The target was a bacterial DUF1844 domain-containing protein.

Target sequence: MNRPLDLRDLVALLVTQALVALGELPDPRSNQQQMDLDAARLAIDLLDVLEQRTRAARSDEEERILLGSLAELRLAYVRVRDAASSAPQPSEGMRG

Starting binder: PTKKETKEFYNFVLESIPNLARIAAVILTSQLKSAIKNGDSDEAIQKVIDDMKGYAKFFKERKKWLKKKLAE

This is the structural model for those sequences.
């Protein structure tokens, strides 16, 4: 069912971008799953800005979706970051 | 987040797929029209067509993945 576009679709765009960047979904253009923690952080930060700027003009459902999405993505980010920190590294010594 | 909140999140993402697919289709159709109008090479035009196929596959696989998450 195709409902009219609203705030939920802006949230969904950022959520999708974050999930792809976290490596949970393949990139639609390359069809490869690759983790990019900087890109994931960017999407989460933009979603945080969206949450802050919409506080005066959103429904309870929109608020729940915004806050719930941030909570889920922040948790996923930490899990992916911590797993990457535990991974063996080549001896090249690149720190990141 | 609670188990209920996590399922609400996955359901929200699943429900948003039709509108996200429409947005992607508008963008990719515009890219194809520009490539043809600008006289871009056959290879560049084919790349836009391949991107369209890639996004169609992406939304199909995402829908399948989300249904699996909701069934847990």
């Amino acid at each position: 069912m195709n409902r009219p576009l609203d705030l939920r679709d802006l949230v969904a765009l950022l959520v999708t971008q974050a999930l792809v960047a976290l490596g949970e979904l393949p990139d639609p253009r390359s069809n490869q799953q690759q983790m990019d923690l900087d890109a994931a952080r960017l999407a989460i930060d933009l979603l945080d800005v969206l949450e802050q700027r919409t506080r005066a003009a959103r429904s309870d459902e929109e608020e729940r979706i915004l806050l719930g999405s941030l909570a889920e993505l922040r948790l996923a980010y930490v899990r992916v970051r911590d797993a990457a920190s535990s991974a063996p590294q080549p001896s090249e010594g690149m720190r990141g | 987040p609670t188990k209920k909140e996590t399922k609400e999140f996955y359901n929200f993402v699943l429900e948003s797929i039709p509108n996200l697919a429409r947005i992607a289709a508008v963008i990719l159709t515009s890219q194809l029209k520009s490539a043809i109008k600008n006289g871009d090479s056959d290879e560049a035009i084919q790349k836009v067509i391949d991107d369209m196929k890639g996004y169609a596959k992406f939304f199909k696989e995402r829908k399948k993945w989300l249904k699996k998450k909701l069934a847990e």

All structures and binding effects described here were predicted by computation rather than measured.

In round 1, the model expected binding to fall with the binder replacement R22N. R22, in the binder's first helix, had rested against target N2, and the shorter asparagine only grazed that residue. A salt bridge between binder E8 and target R64 also disappeared. Either loss may have contributed, and the starting binder remained the best design so far.

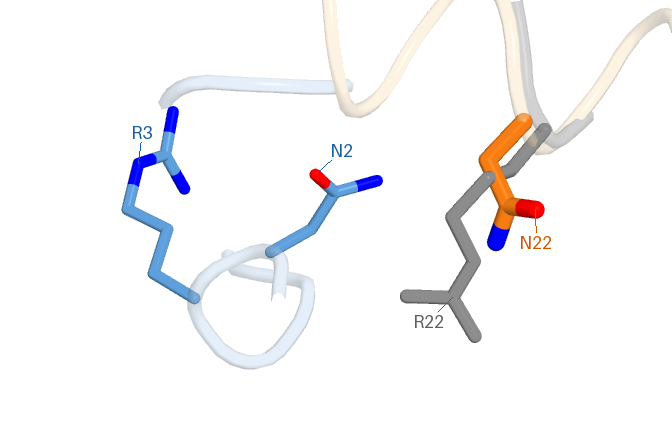
R22N beside target N2 and R3, with the old side chain in gray, the new one in orange and target residues in blue. Dashes in these pictures mark polar contacts in a single prediction; the description keeps to bonds found in a majority of the models.

Round 2 tested Y55F, and predicted binding improved greatly relative to the starting binder. Position 55 lay in the second helix, where both rings sat against P28 and R29 of a target loop. Binder F9 and W65 also gained contacts with target M94 and R95, respectively. The replacement removed only a hydroxyl group, so one possible explanation was that this spot suited a wholly nonpolar ring. Y55F was carried forward.

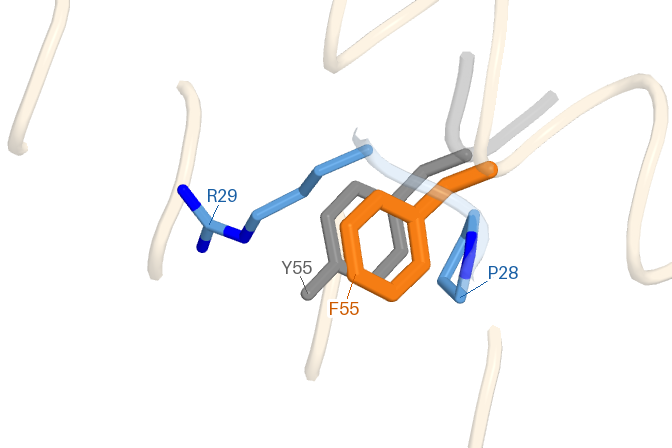
Y55F with target P28 and R29.

The round 3 variant, D51E, was predicted to be strongly affinity-lowering. D51, in the second helix, had lain against target R29 and formed a salt bridge with it. Glutamate kept the charge but was one methylene longer, and it hardly reached R29 in this model. The contacts of binder F9 and W65 with target M94 and R95 went as well, so the drop could not be assigned to the salt bridge alone. D51 was kept.

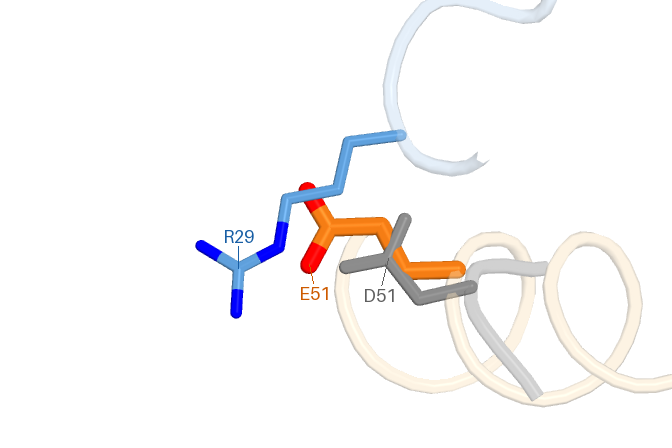
D51E with target R29.

Introduced into the best design so far in round 4, Q31E produced a large loss in predicted binding. Q31, in the first helix, had only brushed target R29, whereas the glutamate formed a salt bridge with it. That apparent gain came with the loss, once again, of the contacts to target M94 and R95. A second acid near the arginine already paired with binder D51 may have added little, but the local contacts did not explain so large a fall. Q31 stayed.

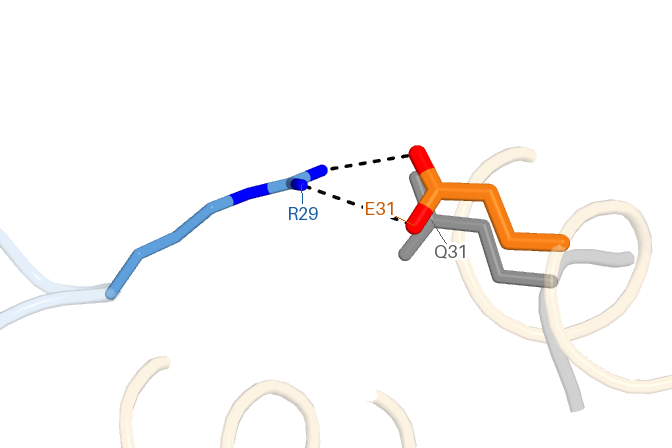
Q31E with target R29.

In round 5, predicted binding by the R62F variant far surpassed that of the best design so far. In the Y55F design, R62 of the second helix had leaned only on target L25. Phenylalanine spread across target T16, L19 and L25, and binder W65, one turn away, gained contacts with L19 and L25. This largely nonpolar patch probably suited an aromatic ring better than a flexible, charged chain. The contacts with target M94 and R95 vanished here too, which suggested that they were dispensable. Y55F+R62F became the best design so far.

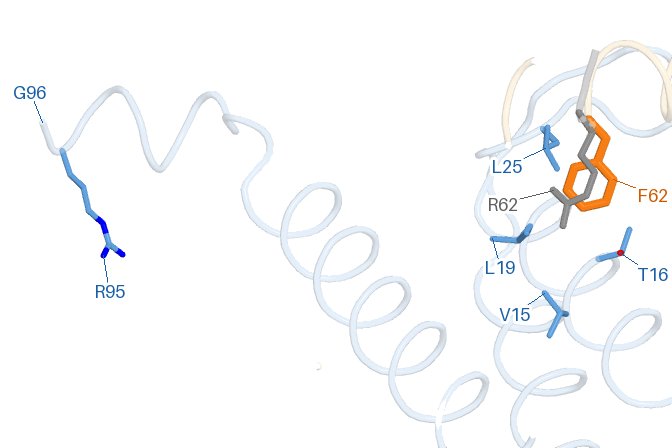
R62F with target V15, T16, L19, L25, R95 and G96.

Round 6 introduced D51E into this new binder, and the predicted affinity was conserved. Here D51 touched target R29 without a salt bridge, while the glutamate both touched it and formed one. Binder R22 also gained a hydrogen bond to the backbone of target R3. Neither addition brought a net benefit, and D51 was retained. The contrast with round 3 showed that the predicted effect of a replacement could depend on the design that received it.

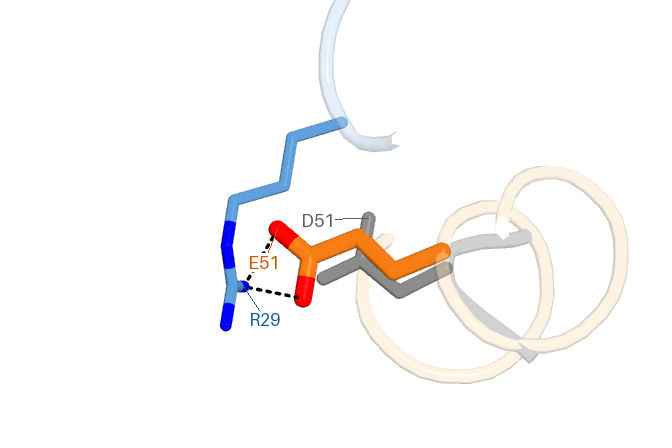
D51E in the Y55F+R62F binder, with target R29.

For F55L in round 7, the model expected binding to weaken. The phenylalanine had covered target P28 and R29, but leucine made only marginal contact with P28 and none with R29. Nonpolar character alone therefore seemed insufficient. Taken with the tyrosine result, this pointed to a need for the reach and flat face of a ring, preferably without the hydroxyl. F55 was kept.

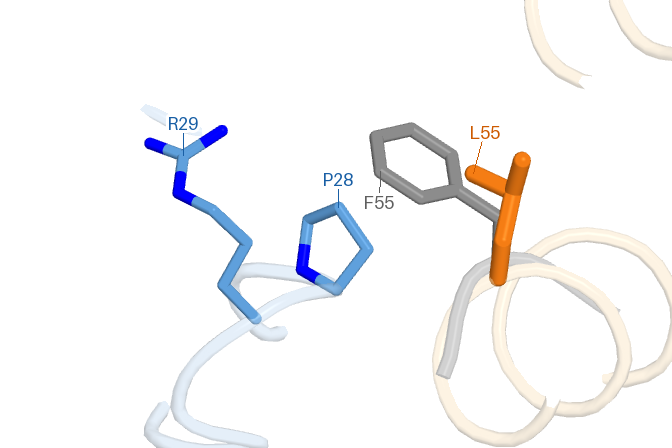
F55L with target P28 and R29.

Round 8 tested R22Q, and predicted binding persisted essentially unchanged. In the best design so far, R22 merely skimmed N2, R3, P4 and L5 at the target's N-terminus. Glutamine exchanged these light contacts for a hydrogen bond to N2. A bond at the edge of the interface, where water can compete for it, may have been worth little. The replacement was not adopted.

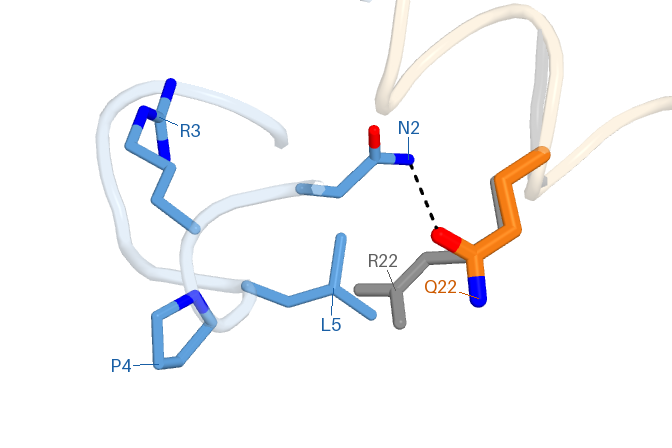
R22Q with target N2, R3, P4 and L5.

The round 9 variant, F58M, was predicted to lower affinity sharply. F58 sat between F55 and F62 on the second helix and contacted target T16, V20, L25 and P28. Methionine held on to T16 and P28 and reached P26, but let go of V20 and L25, while binder P1 lost target E72.

New contacts appeared elsewhere: a salt bridge from binder E8 to target R64, a hydrogen bond from binder K47 to the backbone of target R29, and contact between binder E61 and target P26. They did not compensate, probably because the slender, flexible methionine could not fill the nonpolar space as the ring had. F58 stayed.

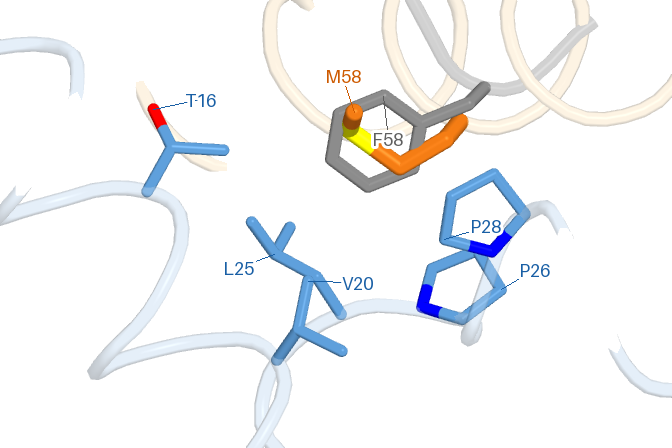
F58M with target T16, V20, L25, P26 and P28.

Introduced in round 10, F62N produced a large loss in predicted binding to the target. The small, polar asparagine retained contact with target L25 but left T16 and L19. Farther away, binder P18 and N19 lost their hydrogen bonds to target N2. The result supported the inference from round 5 that position 62 needed a large nonpolar surface, and F62 was retained.

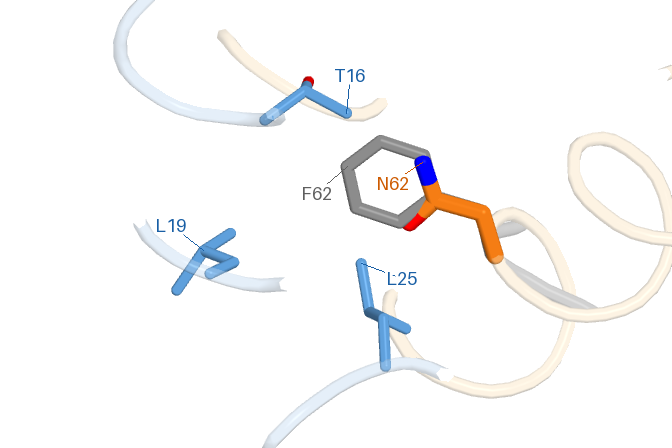
F62N with target T16, L19 and L25.

In round 11, predicted binding by the E8K variant resembled that of the best design so far. Both glutamate and lysine at this first-helix position made only glancing contact with target R64. Reversing a charge near an arginine might have been costly, but E8 had no salt bridge to lose in this design, and the lysine could presumably turn toward solvent. E8 was left in place.

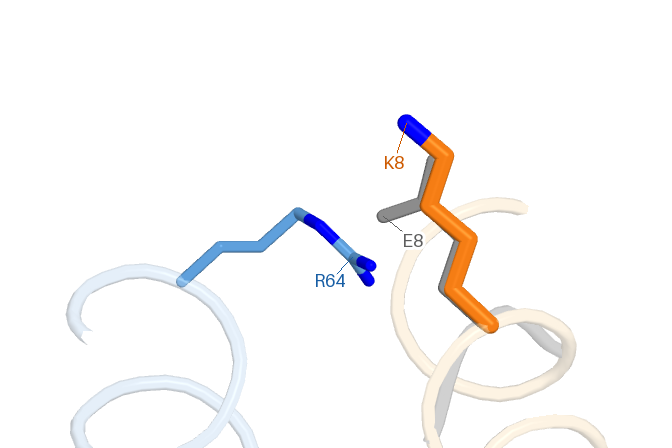
E8K with target R64.

Introduced into the binder in round 12, P18A left the predicted affinity about the same. The backbone of P18, in the first helix, had formed a hydrogen bond with target N2. Alanine was only loosely in touch with N2, and binder N19 lost its own bond to that residue. These bonds to the tip of the target chain thus appeared to matter little, and their loss was unlikely to have driven the fall in round 10. P18A was not carried forward.

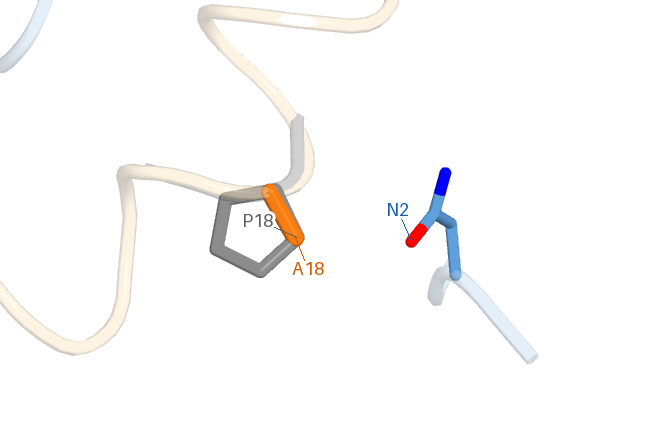
P18A with target N2.

For L20W in round 13, the model expected binding to fall steeply. L20, in the first helix, had fitted against A12 and L13 of a target helix. Tryptophan kept L13 but shifted from A12 to T16, and the hydrogen bond between binder N19 and target N2 was lost. Since that bond had gone without penalty in round 12, the likelier cause was a ring too bulky for the space over A12, perhaps crowding the area around T16 where binder F58 and F62 sat. L20 was kept.

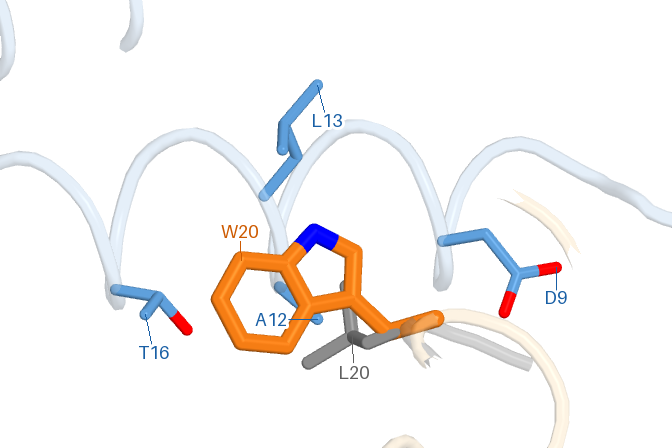
L20W with target D9, A12, L13 and T16.

Round 14 tested F12V, and predicted binding held level with the best design so far. F12, in the first helix, had contacted target R8, V11, A12 and I65, of which valine retained R8 and I65. Meanwhile binder E8 formed a salt bridge with target R64, binder V13 met target V15, and binder S16 made a hydrogen bond to target R3. These gains may have offset the smaller side chain, or the ring may have contributed less than its broad contact suggested. F12 stayed.

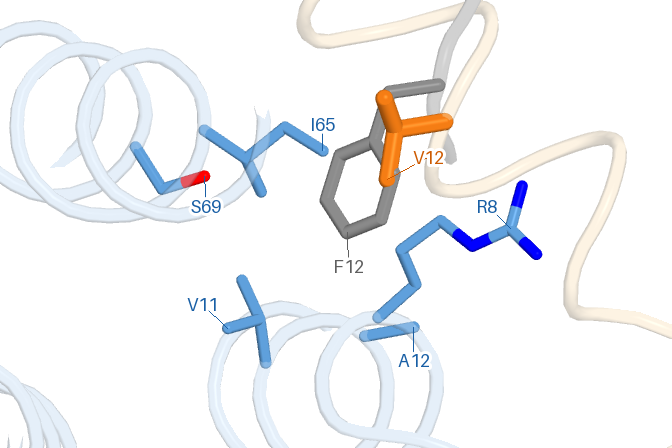
F12V with target R8, V11, A12, I65 and S69.

The round 15 variant, E5D, was predicted to be affinity-preserving. Both acids, near the start of the first helix, lay at the very limit of contact with target E72, so shortening the side chain changed little. Binder R22 gained a hydrogen bond to the backbone of target R3 and binder P1 slipped off target A71, with no net effect. E5 was retained.

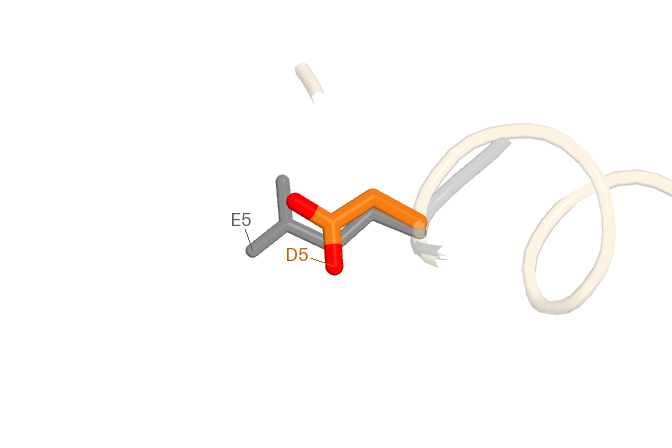
E5D, with no target residue close enough to be drawn.

Introduced into the best design so far in round 16, R22K produced no net change in predicted binding. Lysine kept the positive charge and a faint contact with target N2, but gave up the arginine's equally faint contacts with R3, P4 and L5. Those contacts seemed to contribute little, as in round 8, and the replacement was not adopted.

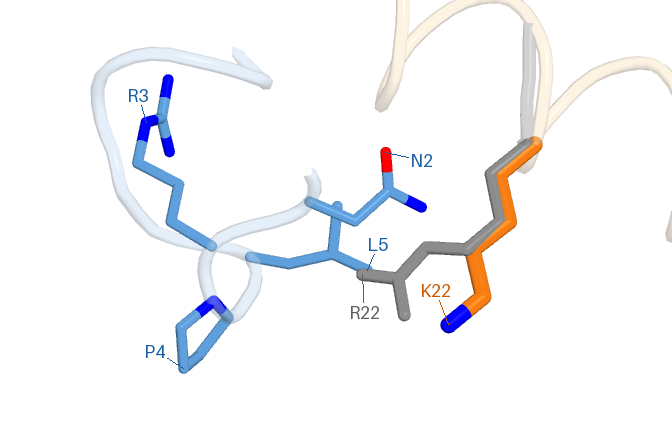
R22K with target N2, R3, P4 and L5.

In round 17, predicted binding by the F62K variant trailed that of the best design so far. Lysine lay against target T16 and L25 and formed a hydrogen bond with T16, but it missed L19. Binder P18 and N19 again lost their bonds to target N2. The drop was smaller than with asparagine, plausibly because lysine's long aliphatic stem covered part of the patch. Of the residues tried at position 62, only phenylalanine contacted L19, and it was kept.

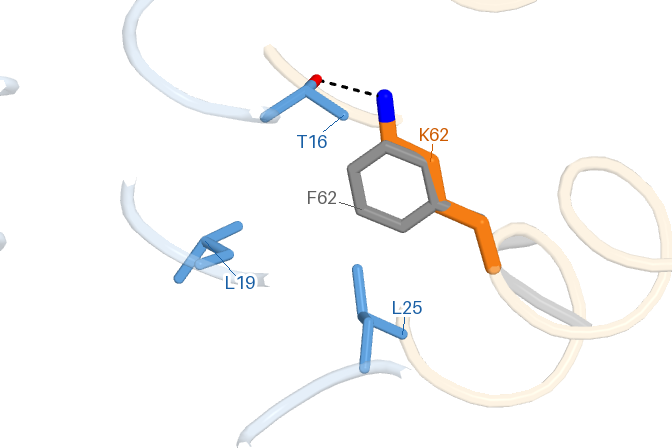
F62K with target T16, L19 and L25.

Introduced into the binder in round 18, R22H gave a predicted affinity that was essentially conserved. Histidine kept only a slight contact with target N2 out of the arginine's loose reach along N2 to L5, and binder P1 lost target A71. R22 stayed, although this design had now tolerated glutamine, lysine and histidine there. The penalty for asparagine in round 1 may have reflected its short side chain or the starting binder, in which R22 sat more firmly against N2.

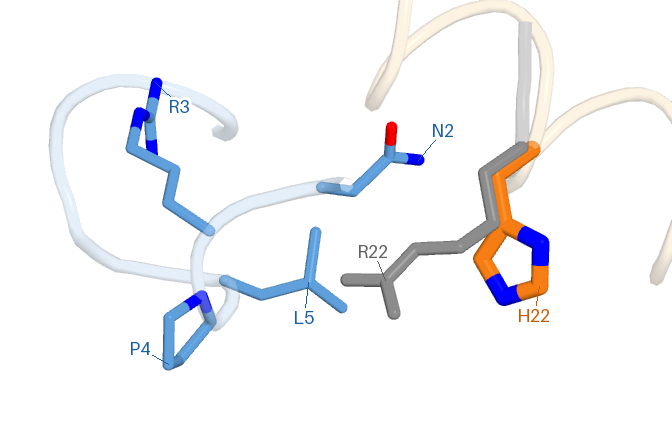
R22H with target N2, R3, P4 and L5.

For F9W in round 19, the model expected binding to hold. F9, in the first helix, had contacted target V15, S69 and E72. Tryptophan kept these, reached L73 and formed a hydrogen bond with S69. Binder V13 also gained target V15, while binder P1 lost target A71. The site evidently had room for a larger ring, unlike position 20, but the extra contacts brought no predicted advantage, and F9 was retained.

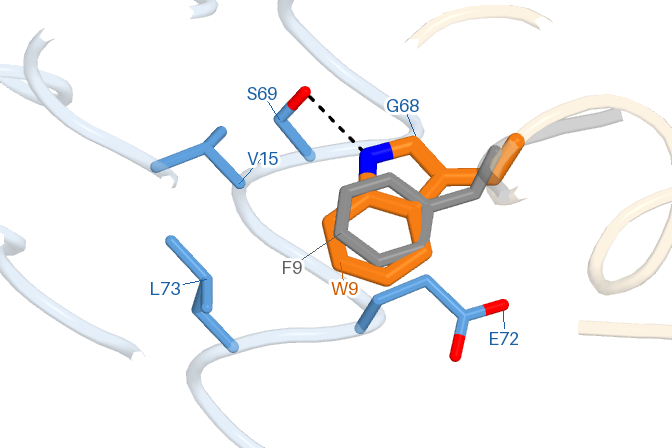
F9W with target V15, G68, S69, E72 and L73.

The best design overall was Y55F+R62F, which had a confidently modelled interface and was predicted to bind far better than the starting binder.

Final binder: PTKKETKEFYNFVLESIPNLARIAAVILTSQLKSAIKNGDSDEAIQKVIDDMKGFAKFFKEFKKWLKKKLAE

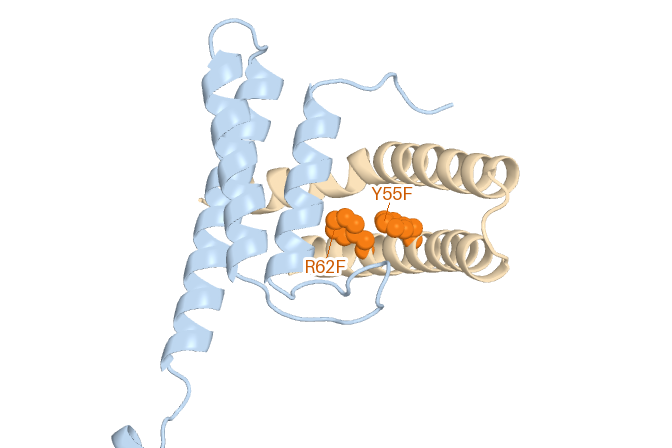
The final complex, with the target in pale blue, the binder in pale orange and the side chains changed from the start as orange spheres.

Above all, the predictions favored a stripe of phenylalanines along the binder's second helix: F55 against target P28 and R29, F58 across target T16, V20, L25 and P28, and F62 over target T16, L19 and L25, with binder W65 alongside. They disfavored tyrosine or leucine at 55, methionine at 58, and polar or charged side chains at 62.

On the first helix, they favored leucine over the bulkier tryptophan at position 20, facing target A12 and L13. Positions 9 and 12 also made broad contact but were more forgiving, accepting tryptophan and valine, respectively. Binder P1, T6, N19 and I23 contacted the target but were never varied, so their needs remained untested.

Peripheral positions 5, 8, 18 and 22 tolerated change in the final design without predicted gain. Added salt bridges to target R29, from glutamate at 31 or 51, did not help either, and Q31E was strongly disfavored where it was tried. Overall, the predictions favored well-fitted nonpolar side chains on the target's T16 to P28 surface over extra polar contacts around its rim.